Student: The target is NADH dehydrogenase subunit N from Mameliella, possibly just one domain. Its site spans helices, strands and loops, and the binder is a nanobody, with each chain numbered sequentially.

Target: MIRAALLLCAFCASPVLAQEMTLSERLRALSAPAPTDFYEDERQGDLDLIASHAPALFGDDGAVIVMFSGPECGSCGTAWTDLQDMAQAQGVPVRLLDTGEPENAALMQALTLDTLPSYVMRDRLIRGEMPAFVLGRYLAE

Starting nanobody: QLQLVESGGGLVQAGGSMRLSCAASRNIRFLIMGWHRQAPGKQRELVAKIRSDKTKYADSVKGRFTISRDNTKNTVYLQMNSLKVEDTAVYYCAAYDFNFDEVYWGQGTQVTVSS

A model of the two together, with the target as the first chain:
Amino acid sequence: MIRAALLLCAFCASPVLAQEMTLSERLRALSAPAPTDFYEDERQGDLDLIASHAPALFGDDGAVIVMFSGPECGSCGTAWTDLQDMAQAQGVPVRLLDTGEPENAALMQALTLDTLPSYVMRDRLIRGEMPAFVLGRYLAE
Amino acid sequence: QLQLVESGGGLVQAGGSMRLSCAASRNIRFLIMGWHRQAPGKQRELVAKIRSDKTKYADSVKGRFTISRDNTKNTVYLQMNSLKVEDTAVYYCAAYDFNFDEVYWGQGTQVTVSS
Repeated sequence: MIRAALLLCAFCASPVLAQEMTLSERLRALSAPAPTDFYEDERQGDLDLIASHAPALFGDDGAVIVMFSGPECGSCGTAWTDLQDMAQAQGVPVRLLDTGEPENAALMQALTLDTLPSYVMRDRLIRGEMPAFVLGRYLAE
Repeated sequence: QLQLVESGGGLVQAGGSMRLSCAASRNIRFLIMGWHRQAPGKQRELVAKIRSDKTKYADSVKGRFTISRDNTKNTVYLQMNSLKVEDTAVYYCAAYDFNFDEVYWGQGTQVTVSS
């Protein structure tokens, strides 16, 4: 009796469980916006800002990571040391821009960065302290 | 690692007002905060987003809804005025972290506008 009721529920569930996505539903899902699509204008705006300031940011040496530091940043010393250690280990150039210099402060403001430390790569702005090993992984991307 | 918890949803008459809150488990100062909504049978849509002091709104809510944030409380708000039946949806708090190119979501809160 109980087993027969379960089999009847299984029969009812079979048509429901056979609700594999139709082609129309599959195409709609493929065209649905990814969550980050709602924020892509913000990401592209940052990339445009980086590109428009690239000579001032990365310099003639072609730094791959730029770190902003400044006089009112208690964590910047450690962050810079960690970044330099990672950069040396990977053999890549990095650059420090101290916002004690007015042109570096103006550049930080132009990039809409308002926190120390911050980092700039050609493909991202990083707001706030980031572990050096994470920055190293971004270089490999 | 970022948790978002919405509150303030419920039933409201058309023409009424409601305020949604979203509490974050950590600092939201450097995130882009957003409110999204999803009505039954529809795709989730952006309602409003805020970055620093700059705000953007869906056309359907401009002039009726206001997004704001209190960074000292790690909280973002959606003030909804002149509510319409068409505003009925599950409302989701979202945080976009540019550092990781990721969106974090709350579980959502139901808003039902009755005529």

Tutor: The structures are computer models, and every effect on binding is a prediction drawn from them rather than a measurement. Each mutant is compared with the template, the best design so far.

Student: What does Ala94Met do, at the base of the binder's CDR3?

Tutor: It comes out ahead in the prediction and becomes the template. Alanine only grazes target Tyr39, whereas methionine reaches target Pro35 and Phe38. The longer nonpolar side chain probably fills spare room, although the pose also moves and binder His36 loses its hydrogen bond to target Tyr39.

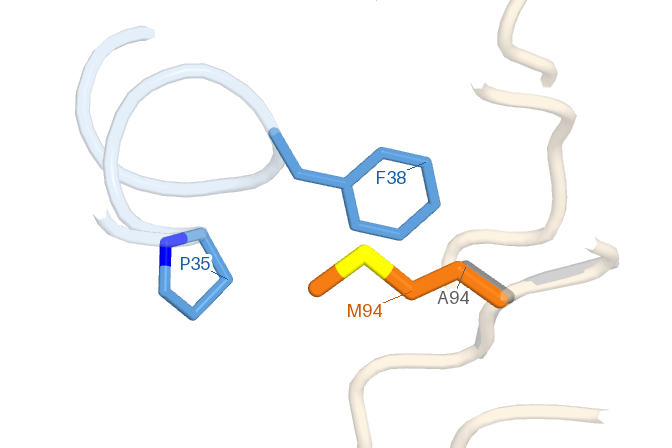
Ala94Met beside target Pro35 and Phe38, with the old side chain gray, the new one orange and target residues blue. The close-ups each come from a single predicted structure, whose polar contacts are dashed; the description keeps to bonds found in a majority of the models.

Student: And Phe30Tyr, in CDR1?

Tutor: Predicted affinity decreases sharply. Either ring lies against target Thr115 and Arg127, but the binder shifts, and its Ile32, Lys49 and Met94 lose their packing against target Phe38. The added hydroxyl may be hard to accommodate.

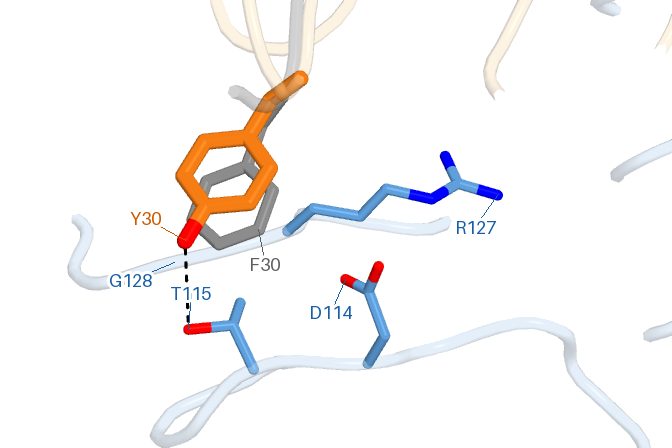
Phe30Tyr with target Asp114, Thr115, Arg127 and Gly128.

Student: What about Lys54Arg + Met94Ala + Asn99Ser, across CDR2 and CDR3?

Tutor: This mutant comes out behind in the prediction. Arg54 loses lysine's salt bridge to target Glu42, and Ala94 gives up methionine's packing. Asn99 rests against target Ile126 and Met130 and hydrogen-bonds to the Arg127 backbone and to Tyr138; serine bonds to target Arg124 and Leu125 instead. Any of these changes could contribute.

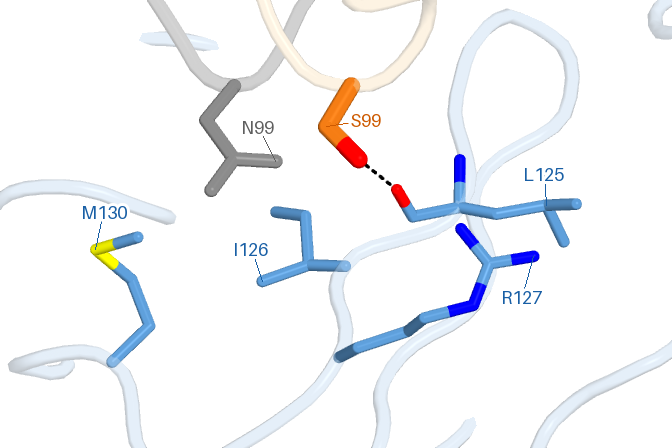
Asn99Ser with target Leu125, Ile126, Arg127 and Met130.

Student: How does Met94Trp + Tyr96His + Phe100Tyr fare, all in CDR3?

Tutor: Predicted affinity increases, and all three edits enter the template. Trp94 meets target Phe38, His96 keeps target Tyr39 while leaving Phe38, and Tyr100 lies against target Met130 as phenylalanine does. In the adjusted pose, binder Trp105 also reaches Phe38, and binder Lys49 gains a salt bridge to target Glu42. Aromatic packing around Phe38 may help, but no single edit can take the credit.

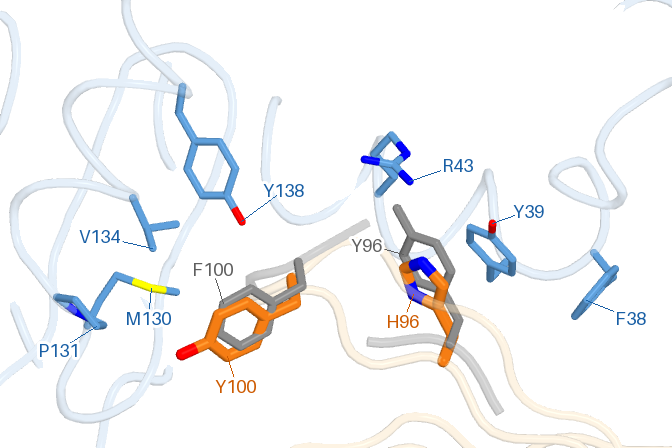
Phe100Tyr and Tyr96His with target Phe38, Tyr39, Met130 and Val134.

Student: What happens with Arg29Ala + Trp94Ala + Asn99Ser, in CDR1 and CDR3?

Tutor: The combination is predicted to be very damaging. Ala29 loses arginine's salt bridge to target Asp114 and hydrogen bond to Thr115. Ala94 no longer reaches target Phe38, and Ser99 keeps only its backbone hydrogen bond to target Tyr138. The smaller side chains give up contacts in separate patches, so the costs may add up.

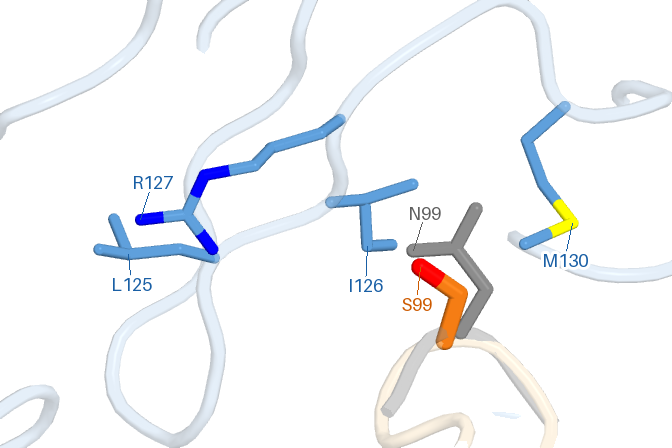
Asn99Ser near target Leu125, Ile126, Arg127 and Met130.

Student: And Arg29Ser by itself?

Tutor: Predicted affinity decreases. Serine makes no lasting contact in place of arginine's links to target Asp114 and Thr115, suggesting that this acidic loop suits a long, positive side chain. The pose also changes, with binder Arg51 replacing Lys49 in a salt bridge to target Glu42.

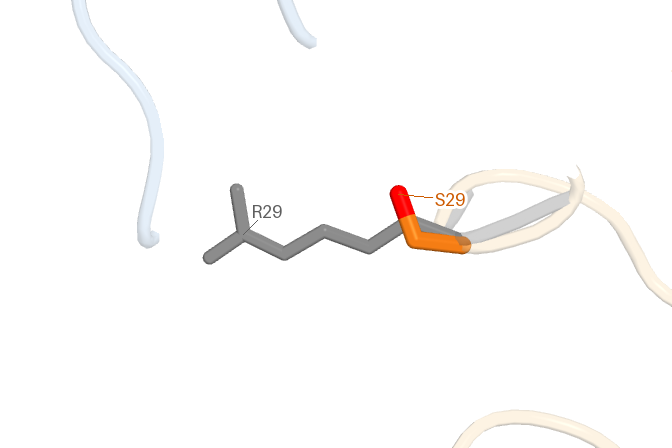
Arg29Ser, with no target residue close enough to be drawn.

Student: What does His96Met do in CDR3?

Tutor: It comes out far behind in the prediction. Histidine sits against target Tyr39, as the earlier tyrosine does, so a flat ring may fit better than a flexible chain. The mutant cannot be placed reliably on the target, leaving its contacts unknown.

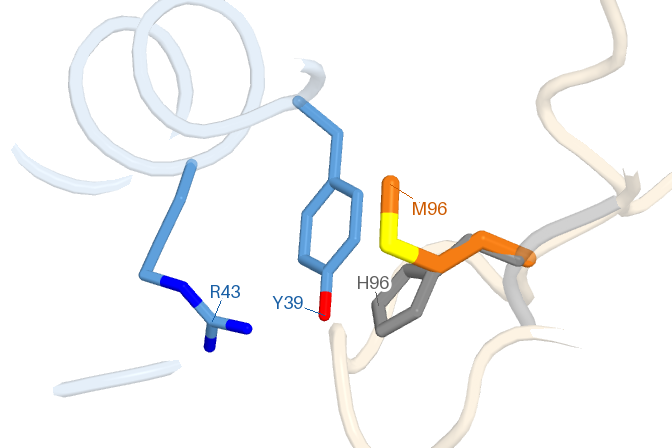
His96Met laid onto the template's pose, beside target Tyr39 and Arg43.

Student: How about Phe98Tyr, further along that loop?

Tutor: A large decrease in affinity is predicted. Phenylalanine nestles against target Tyr39, Glu42 and Arg43. An extra hydroxyl might crowd that spot or be buried without a partner, but the mutant's pose is too uncertain to tell.

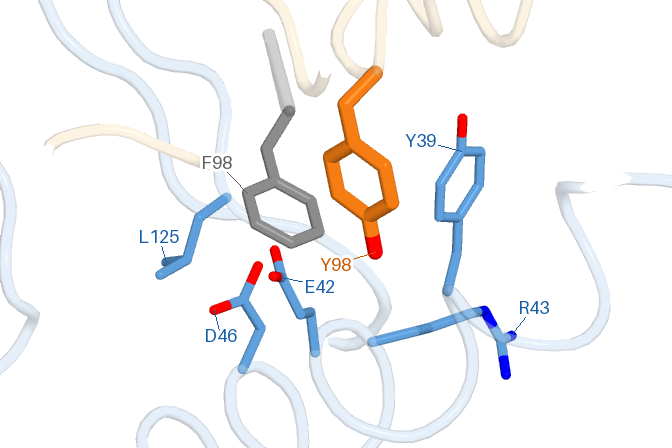
Phe98Tyr with target Tyr39, Glu42, Arg43 and Asp46.

Student: And next door, Asn99Tyr?

Tutor: That is predicted to be severely damaging. Asparagine's compact amide bonds to the backbone of target Arg127 while fitting against Ile126 and Met130. A bulky ring probably cannot do the same, though no dependable pose emerges to show it.

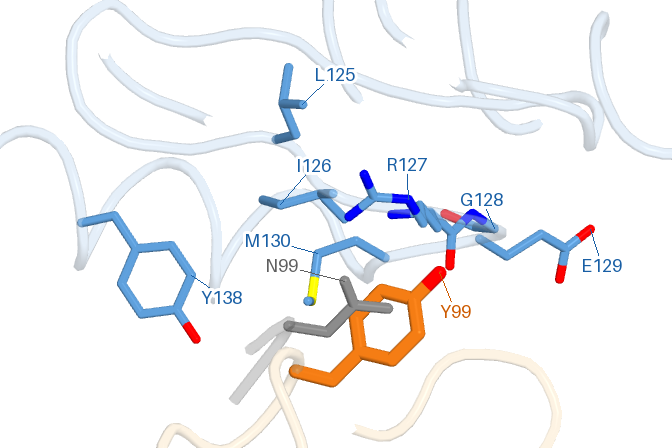
Asn99Tyr laid onto the template's pose, near target Ile126, Arg127, Met130 and Tyr138.

Student: What comes of Ile32Leu, in CDR1?

Tutor: It is predicted to be advantageous and is carried into the template. Both side chains touch target Tyr39 and Glu42, so the contacts do not explain the gain. Leucine branches farther from the backbone, which may give a more comfortable fit.

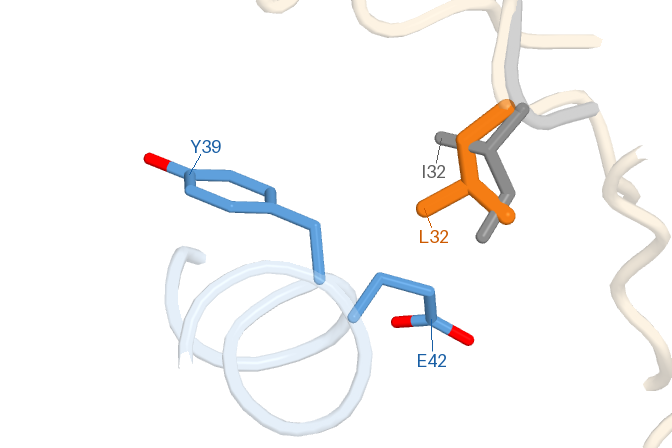
Ile32Leu with target Tyr39 and Glu42.

Student: And Val103Ile, in CDR3?

Tutor: It is predicted to be tolerated, with essentially no change, so the template keeps valine. Isoleucine leans on target Phe38 instead of Tyr39, and binder Arg51 stops packing against target Glu42. Swapping one aromatic neighbour for another seems an even trade.

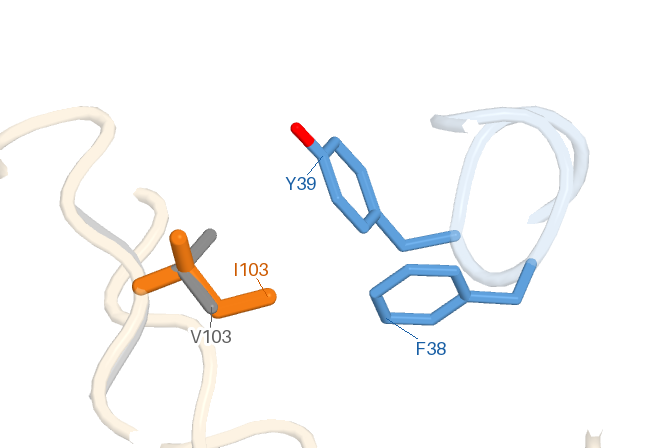
Val103Ile with target Phe38 and Tyr39.

Student: What about Tyr100Ser, in the same loop?

Tutor: Predicted affinity decreases steeply. The tyrosine ring covers target Met130 and Val134, whereas serine merely brushes target Arg124 and Tyr138. That hydrophobic patch appears to need a broad side chain, which phenylalanine and tyrosine both supply.

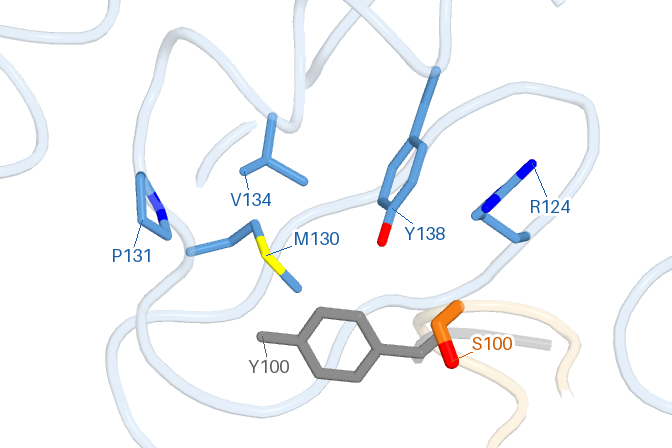
Tyr100Ser with target Arg124, Met130, Val134 and Tyr138.

Student: How does Phe30Tyr + Leu32Phe + Phe98Thr do, across CDR1 and CDR3?

Tutor: In the prediction, it comes out a long way behind. Tyr30 keeps the old contacts and adds target Gly128, and Phe32 keeps leucine's partners. Thr98, however, loses target Tyr39, Glu42 and Arg43, and the shifted pose breaks the salt bridge from binder Arg29 to target Asp114. Losing the ring at 98 plausibly hurts, but Phe30Tyr also does badly alone, so the blame cannot be divided.

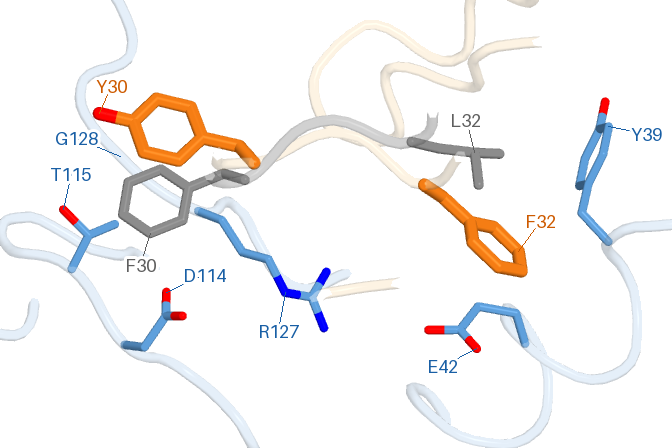
Phe30Tyr and Leu32Phe with target Tyr39, Glu42, Thr115 and Arg127.

Student: And Leu32Gly?

Tutor: This edit is predicted to be highly damaging. Leucine's packing against target Tyr39 and Glu42 dwindles to a faint touch on Tyr39, and binder Phe98 loses target Arg43. Glycine probably leaves a cavity and loosens the backbone, even though binder Trp94 now reaches Tyr39.

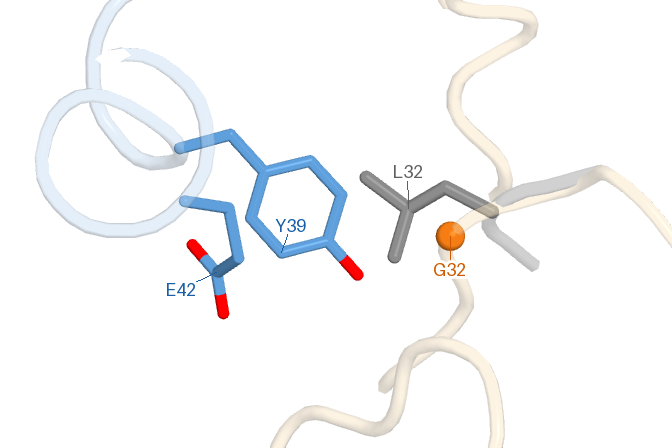
Leu32Gly with target Tyr39 and Glu42.

Student: What of Phe30Ile + Lys56Tyr + Trp94Tyr, one in each CDR?

Tutor: Predicted affinity decreases greatly. Ile30 still meets target Thr115 and Arg127, but neutral Tyr56 loses the salt bridge to target Asp41, and Tyr94 contacts target Tyr39 instead of Phe38. Binder Trp105 also leaves Phe38, and binder Arg29 trades its salt bridge with target Asp114 for a hydrogen bond to that residue's backbone. Lost charge pairing and packing may both matter.

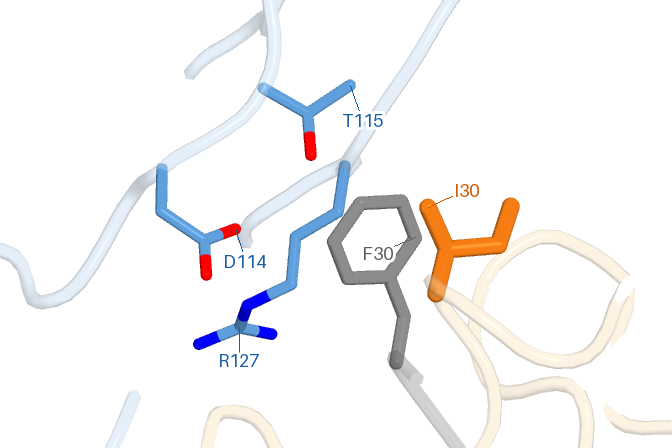
Phe30Ile with target Asp114, Thr115 and Arg127.

Student: What does Asn99Tyr do now that the template carries Leu32?

Tutor: It again comes out far behind in the prediction, with no trustworthy pose. Asparagine's fit against target Ile126, Arg127 and Met130 seems to matter with either residue at binder position 32.

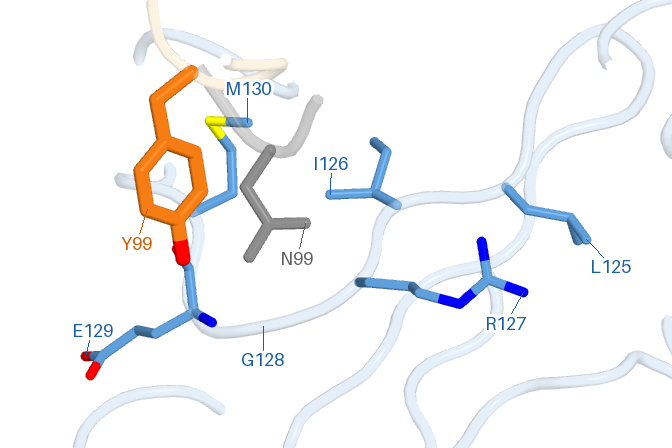
Asn99Tyr with target Ile126, Arg127 and Met130.

Student: Which design is best overall?

Tutor: The template carrying Ile32Leu + Ala94Trp + Tyr96His + Phe100Tyr comes out far ahead of the start in the prediction, with a confidently modelled interface.

Its sequence: QLQLVESGGGLVQAGGSMRLSCAASRNIRFLLMGWHRQAPGKQRELVAKIRSDKTKYADSVKGRFTISRDNTKNTVYLQMNSLKVEDTAVYYCWAHDFNYDEVYWGQGTQVTVSS

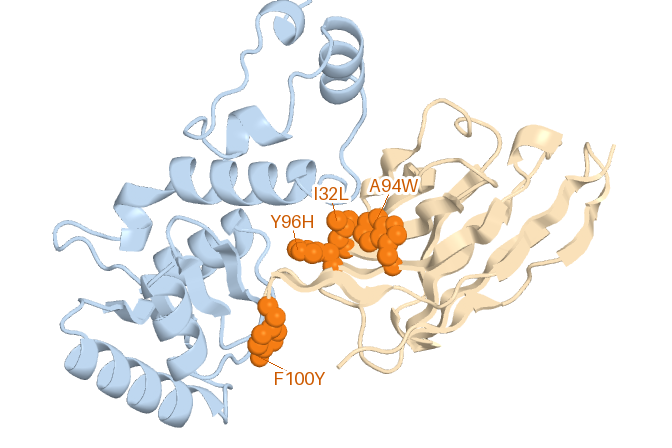
The whole complex, target pale blue and binder pale orange, with side chains that differ from the start as orange spheres.

Student: So what does this target want from a binder?

Tutor: The predictions favor close packing around target Phe38 and Tyr39, here from binder Leu32, Trp94, His96 and Phe98, with valine or isoleucine at 103. They also favor binder Phe30 against target Thr115 and Arg127, Asn99 bonding to the target's strand backbone, and an aromatic residue at 100 over target Met130 and Val134.

Complementary charges accompany that packing: binder Arg29 pairs with target Asp114, and binder Lys49, Arg51 and Lys56 face the target's acidic Asp41, Glu42 and Asp46.

The predictions argue against cutting binder positions 29, 32 or 100 down to tiny residues, putting methionine at 96, or placing tyrosine at 30, 98 or 99.